A tryptophan, set on a helix among leucines and acidic residues, is the most distinctive feature of this site on YhcO, an uncharacterized protein from Escherichia coli O157:H7. The binder is a nanobody. All structures and binding changes here are computational predictions, not laboratory observations.

Target sequence: MNIYTFDFDEIESQEDFYRDFSQTFGLAKDKVRDLDSLWDVLMNDVLPLPLEIEFVHLGEKTRRRFGALILLFDEAEEELEGHLRFNVRH

Starting nanobody: QVQLVESGGGMVQPGGSLRLSCAASGFRFKYLPMSWVRRAPGKGPEWVSDIKRRSNRKWYADSVKGRFTISRDNAKNTLYLQMNSLKPEDTALYYCARLSFSGDEVYFHWGQGTQVTVSS

Predicted structure:
């Protein structure tokens, strides 16, 4: 199972995350542009499951700022029955 | 624009049955888990049931287990709630709902609801 790490010392916005996510998985530039399109990509068998997504360097303020993104990945892990794993590290 | 339109409510006697429908548009229905929520007079929203996108898992509130069945037809973008053995305490406005992701928030998006009234 491959682990894909996203560093929130480098990621300052949801747009930064979408850009990094798209580069990581070789997705077309506008395929992931908001939370709804991110959800669609997670559900449509485009990604090489099983895999793990890891967020690192999340401080308290950053966790609040990216709360919707974190919840989206928590919900996606449950919906995909653990074929997508999601972990958050400090 | 996300739209959810509930229908199939009405008046029934205790012990009766109703089937609610929810027509969805403006999003990829087949990718999302869906929920039924109800609001009885003078009360806040009460979760009723959830279903995963592929119908492979379903959950029910204890108060409706064994009487209600959630289902979906992804080809028709429609969510259903079969309600059997209805009781007066099931009287409520019933909504279908989905998680909505926007900006810095997550919230449930739901429609106008369909009224279910169970009385003699």
């Amino acid at each position: 199972m491959n682990i894909y790490t996203f560093d929130f010392d480098e990621i300052e916005s949801q747009e930064d995350f979408y850009r990094d996510f798209s580069q990581t998985f070789g997705l077309a530039k506008d395929k992931v542009r908001d939370l709804d399109s991110l959800w669609d990509v997670l559900m449509n068998d485009v990604l090489p499951l099983p895999l793990e997504i890891e967020f690192v360097h999340l401080g308290e303020k950053t966790r609040r700022r990216f709360g919707a993104l974190i919840l989206l990945f928590d919900e996606a892990e449950e919906e995909l029955e653990g074929h997508l794993r999601f972990n958050v590290r400090h | 624009q996300v739209q959810l339109v509930e229908s199939g409510g009405g008046m029934v006697q205790p012990g009766g049955s109703l089937r609610l429908s929810c027509a969805a548009s403006g999003f990829r229905f087949k990718y999302l888990p869906m929920s039924w929520v109800r609001r009885a007079p003078g009360k806040g929203p009460e979760w009723v049931s959830d279903i995963k996108r592929r119908s492979n898992r379903k959950w029910y509130a204890d108060s409706v287990k064994g009487r209600f069945t959630i289902s979906r037809d992804n080809a028709k973008n429609t969510l259903y709630l079969q309600m059997n053995s209805l009781k007066p305490e099931d009287t409520a406005l019933y909504y279908c709902a989905r998680l909505s992701f926007s900006g810095d928030e997550v919230y449930f998006h739901w429609g106008q609801g369909t009224q279910v009234t169970v009385s003699s």

Numbering runs sequentially along each chain, without an antibody scheme. Each candidate carries nanobody mutations and is compared with the baseline, the best design so far.

## Candidate 1

Problem: What do K52R and R53A do together in CDR2?

Solution: The pair is predicted to be tolerated, with no real gain, so the starting design remains the baseline. Neither design can be placed reliably on the target, leaving no contacts to compare.

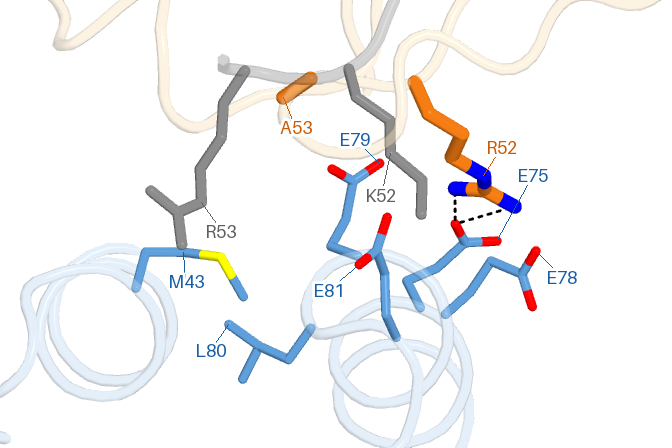
K52R and R53A, with old side chains in gray, new ones in orange and target residues, including M43, E78 and E79, in blue. Throughout, dashed lines are the polar contacts of just the one model drawn; the text follows the consensus of the predictions, so the two can differ.

## Candidate 2

Problem: How does Y31T, which removes a ring from CDR1, fare?

Solution: The predicted effect is neutral, and the baseline stays. The binding position is uncertain with either residue.

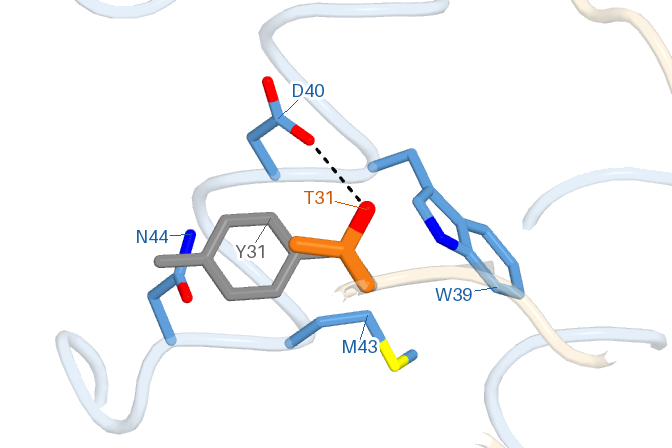
Y31T with target W39, D40, M43 and N44.

## Candidate 3

Problem: What if CDR2 swaps two basic residues through K52R and R54K?

Solution: The swap is predicted to be advantageous and becomes the baseline. A credible complex now emerges, in which binder R52 lies against target E78 and E79 and forms salt bridges with both, while binder K54 only grazes E79. Arginine's broad charged tip may suit these neighbouring carboxylates, but neither mutation is isolated, and K52R brings no gain when paired with R53A.

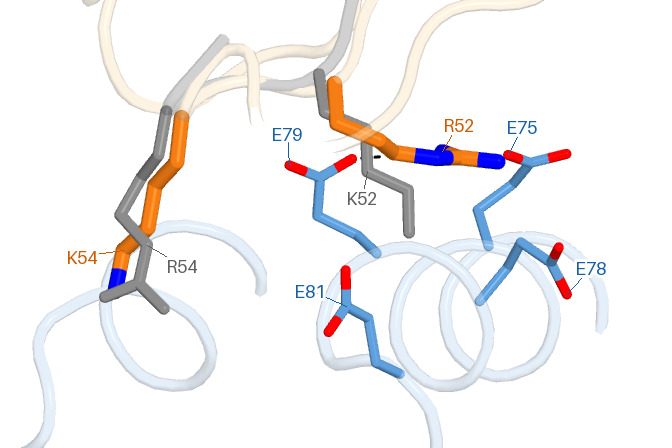
K52R and R54K with target E75, E78, E79 and E81.

## Candidate 4

Problem: What follows from R53M in CDR2 and L99K in CDR3?

Solution: Together they are predicted to be strongly damaging, and both are dropped. In the baseline, binder R53 rests against target M43 and holds target E79 through a salt bridge and a backbone hydrogen bond, while binder L99 meets target E75. The candidate has no dependable placement, and either mutation could be responsible.

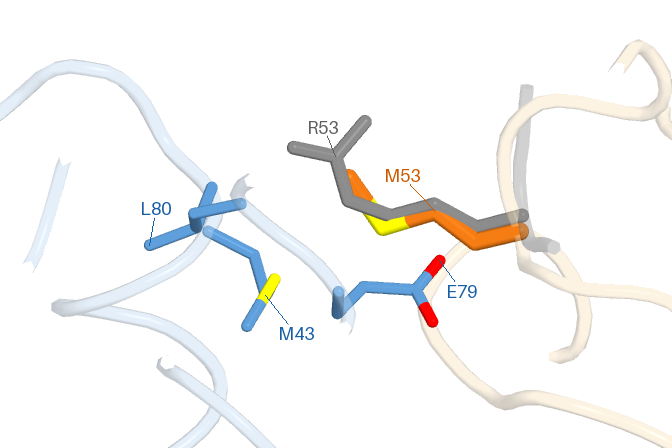
R53M with target M43, E79 and L80.

## Candidate 5

Problem: How does the nanobody respond to Y31F with R53G?

Solution: The combination is predicted to be damaging and is set aside. Binder Y31 lies against target D40 and M43, with a backbone hydrogen bond to target W39. Phenylalanine lacks its hydroxyl, while glycine removes the R53 side chain and may loosen CDR2. With the new arrangement uncertain, the cause stays open.

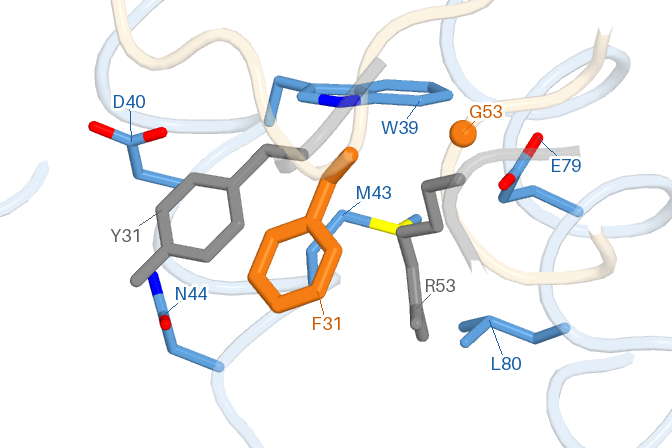
Y31F and R53G with target W39, D40, M43 and E79.

## Candidate 6

Problem: What happens when Y31V accompanies R52Y?

Solution: This candidate is predicted to be severely damaging, so the baseline holds. It gives up both the ring beside target M43 and the charge that pairs with target E78 and E79. Either loss might explain why it finds no convincing position.

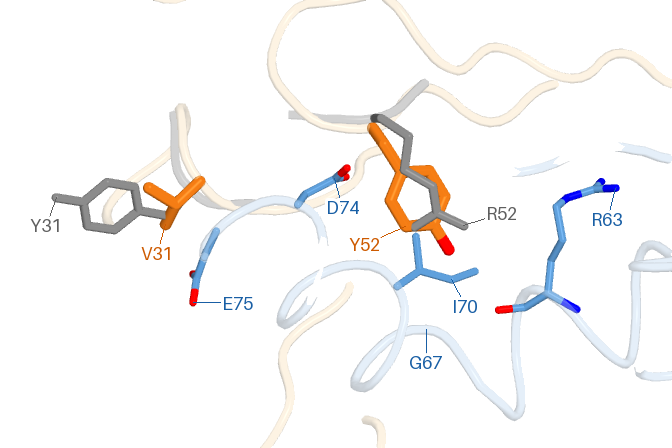
R52Y and Y31V, with the old binder laid onto the new pose, near target R63, I70, D74 and E75.

## Candidate 7

Problem: What is the effect of R52H with F101D?

Solution: The prediction is strongly damaging, and neither mutation is kept. Binder F101, in CDR3, nestles against target L35, W39 and L72, a hydrophobic patch that would probably disfavor aspartate. Histidine, short and mostly uncharged, is also unlikely to replace arginine's salt bridges. No reliable complex emerges, and the two effects cannot be separated.

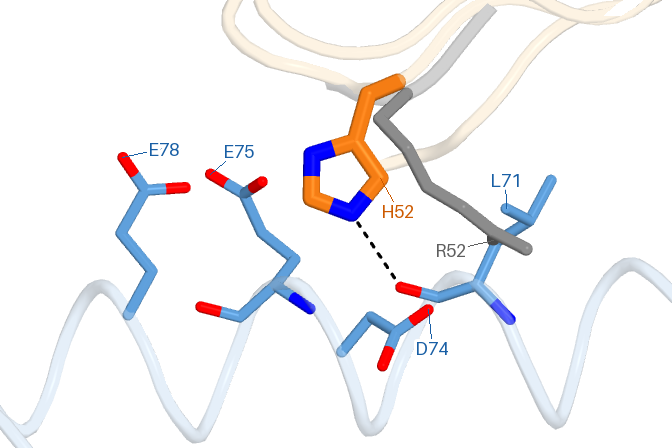
R52H, with the old binder laid onto the new pose, near target L71, D74, E75 and E78.

## Candidate 8

Problem: How do L32Y in CDR1 and F108W in CDR3 affect binding?

Solution: They are predicted to be advantageous, and both join the baseline. Binder Y32 keeps leucine's contact with target W39 and adds a hydrogen bond to target D40, although binder R52 loses its packing against target E78. Neither residue at binder position 108 touches the target consistently. The new bond is a plausible contributor, but this pair alone cannot establish that.

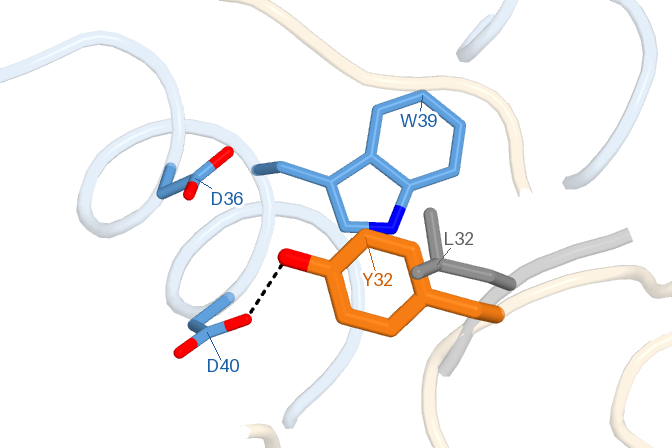
L32Y with target D36, W39 and D40.

## Candidate 9

Problem: What does R53A do alongside E105D in CDR3?

Solution: The mutations are predicted to be tolerated, leaving the baseline unchanged. Alanine keeps the backbone hydrogen bond to target E79 but loses arginine's other contacts. New salt bridges, from binder R52 to target E75 and binder K54 to target D45, may compensate. Binder position 105 only brushes target A68 either way.

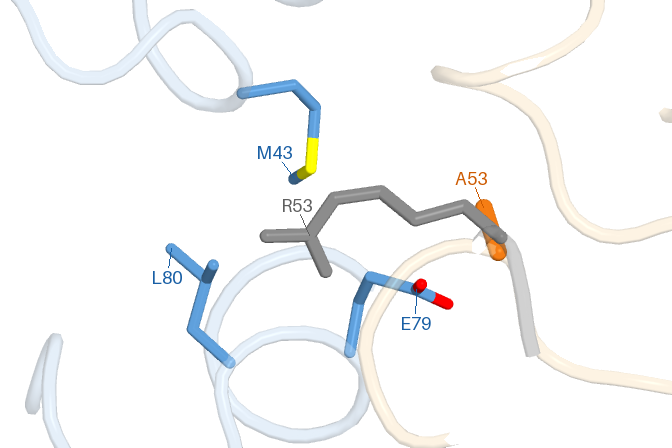
R53A with target M43, E79 and L80.

## Candidate 10

Problem: And if R53A is paired with E105G?

Solution: Predicted binding is about level, so the pair is not adopted. Binder A53 again keeps its backbone bond to target E79, and binder G105 hardly meets the target. Added contacts from binder R52 to target E75 and E78, and from binder K54 to the backbone of target M43, may offset the missing arginine.

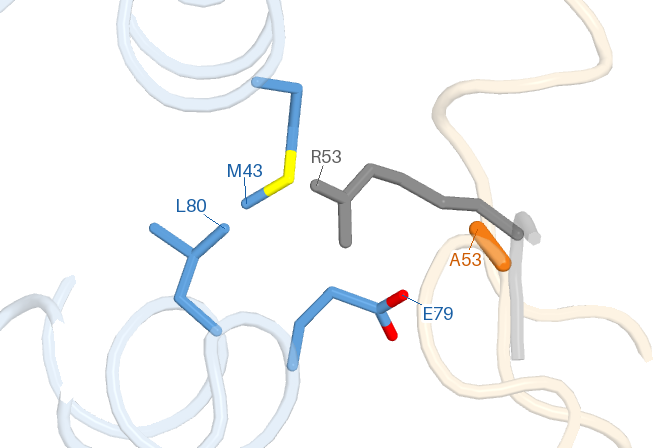
R53A beside target M43, E79 and L80.

## Candidate 11

Problem: What does E105G do alone?

Solution: It is predicted to be slightly advantageous and is carried forward. Glutamate and glycine both just skim target A68, so the contacts do not explain the gain. Shedding a negative charge near an acidic target might help.

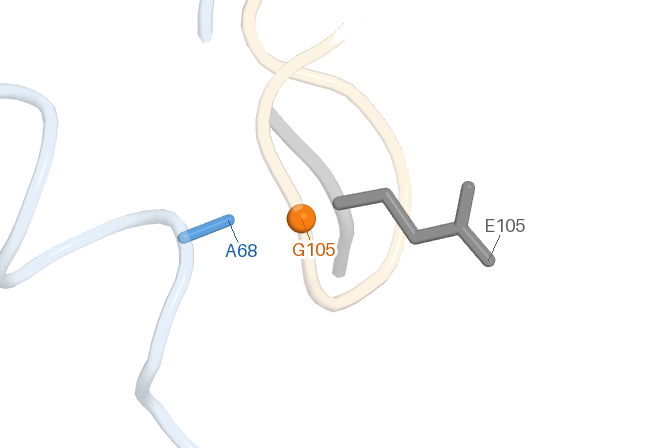
E105G with target A68.

## Candidate 12

Problem: How does Y32G in CDR1 compare with the baseline?

Solution: Predicted to be severely damaging, it is discarded. The hydrogen bond to target D40 disappears, along with most contact with target W39. Salt bridges appear elsewhere, including one from binder R28 to target D40, but apparently cannot replace the tyrosine.

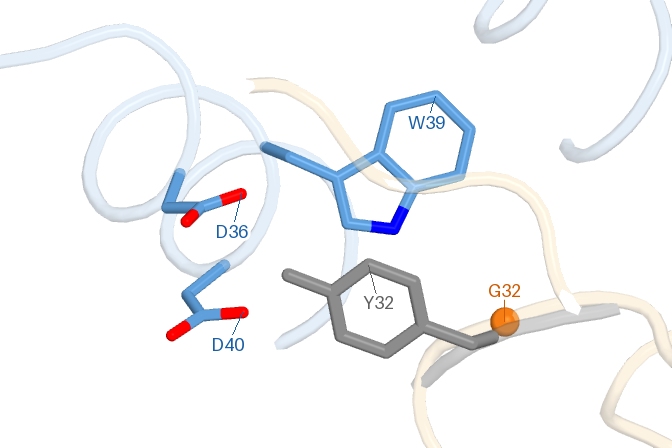
Y32G with target D36, W39 and D40.

## Candidate 13

Problem: What comes of R53V in CDR2?

Solution: Valine is predicted to be strongly damaging, so arginine stays. Packing and a backbone bond to target E79 survive, but that salt bridge and the contact with target M43 go, as does the bond from binder N56 to target E81. Since the alanine candidates are tolerated, lost charge seems an insufficient explanation. Valine's branching close to the backbone may distort the loop.

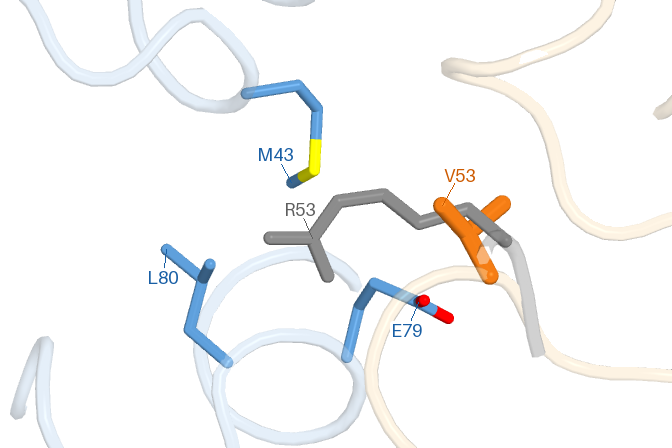
R53V with target M43, E79 and L80.

## Candidate 14

Problem: Does R28T in CDR1 alter binding?

Solution: The mutation is predicted to be advantageous and enters the baseline. Arginine makes only glancing contact with target D40, threonine has no lasting partner, and binder R53 loses a hydrogen bond to the backbone of target E79. These contacts do not account for the improvement.

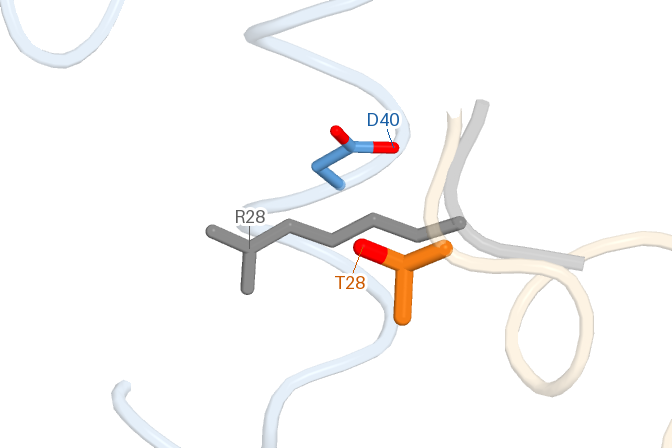
R28T with target D40.

## Candidate 15

Problem: What if Y32L returns leucine to CDR1?

Solution: The reversal is predicted to be damaging, and tyrosine is retained. Leucine still meets target W39 but cannot hydrogen bond to target D40. Salt bridges from binder R52 to target E81 and binder R98 to target D36 also vanish, though binder R57 gains one with target E78. Alongside the larger penalty for glycine, this suggests that both bulk and the hydroxyl matter.

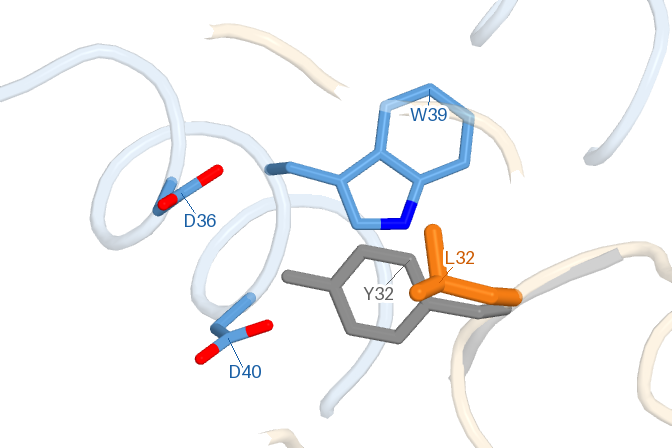
Y32L with target D36, W39 and D40.

## Candidate 16

Problem: How does CDR3 respond to F101P?

Solution: Proline is predicted to be severely damaging and is rejected. Phenylalanine lies against target L35, W39, L72 and E75, whereas the candidate cannot be placed with confidence. Proline probably covers this patch poorly and may also bend the loop.

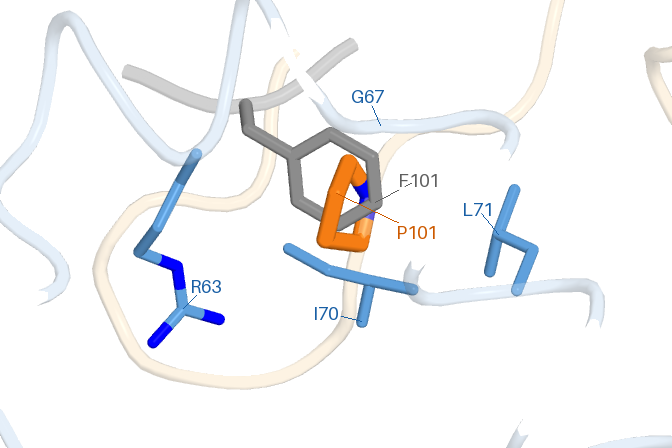
F101P, with the old binder laid onto the new pose, near target R63, G67, I70 and L71.

## What the target favors

Candidate 14 is the best overall, carrying R28T, L32Y, K52R, R54K, E105G and F108W. It is predicted to bind far better than the start, with moderate confidence in the modelled interface.

Final nanobody: QVQLVESGGGMVQPGGSLRLSCAASGFTFKYYPMSWVRRAPGKGPEWVSDIRRKSNRKWYADSVKGRFTISRDNAKNTLYLQMNSLKPEDTALYYCARLSFSGDGVYWHWGQGTQVTVSS

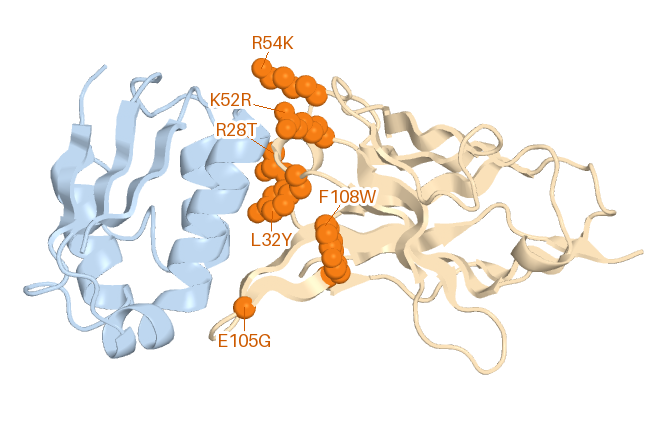
The whole final complex, with the target pale blue, the binder pale orange and side chains that differ from the start as orange spheres.

The predictions favor aromatic side chains around target W39. Binder F101 covers it along with target L35 and L72, binder Y32 adds a hydrogen bond to target D40, and binder Y31 lies along target D40, M43 and N44. Binder P33, L99 and V106 extend the packing to target E79, E75 and L71, respectively.

The acidic residues appear to suit positive charges and hydrogen bond donors. Binder R52, R53 and R98 pair with target E81, E79 and D36, respectively, and binder N56 also bonds to E81. At the margins, threonine is preferred to arginine at binder position 28, and glycine slightly to glutamate at 105.

In the binder, the predictions argue against leucine or glycine at 32, proline at 101 and valine at 53, although alanine there is tolerated in the pairs tried. Replacing R52 or introducing aspartate at 101 also looks risky, on the weaker evidence of combined mutations.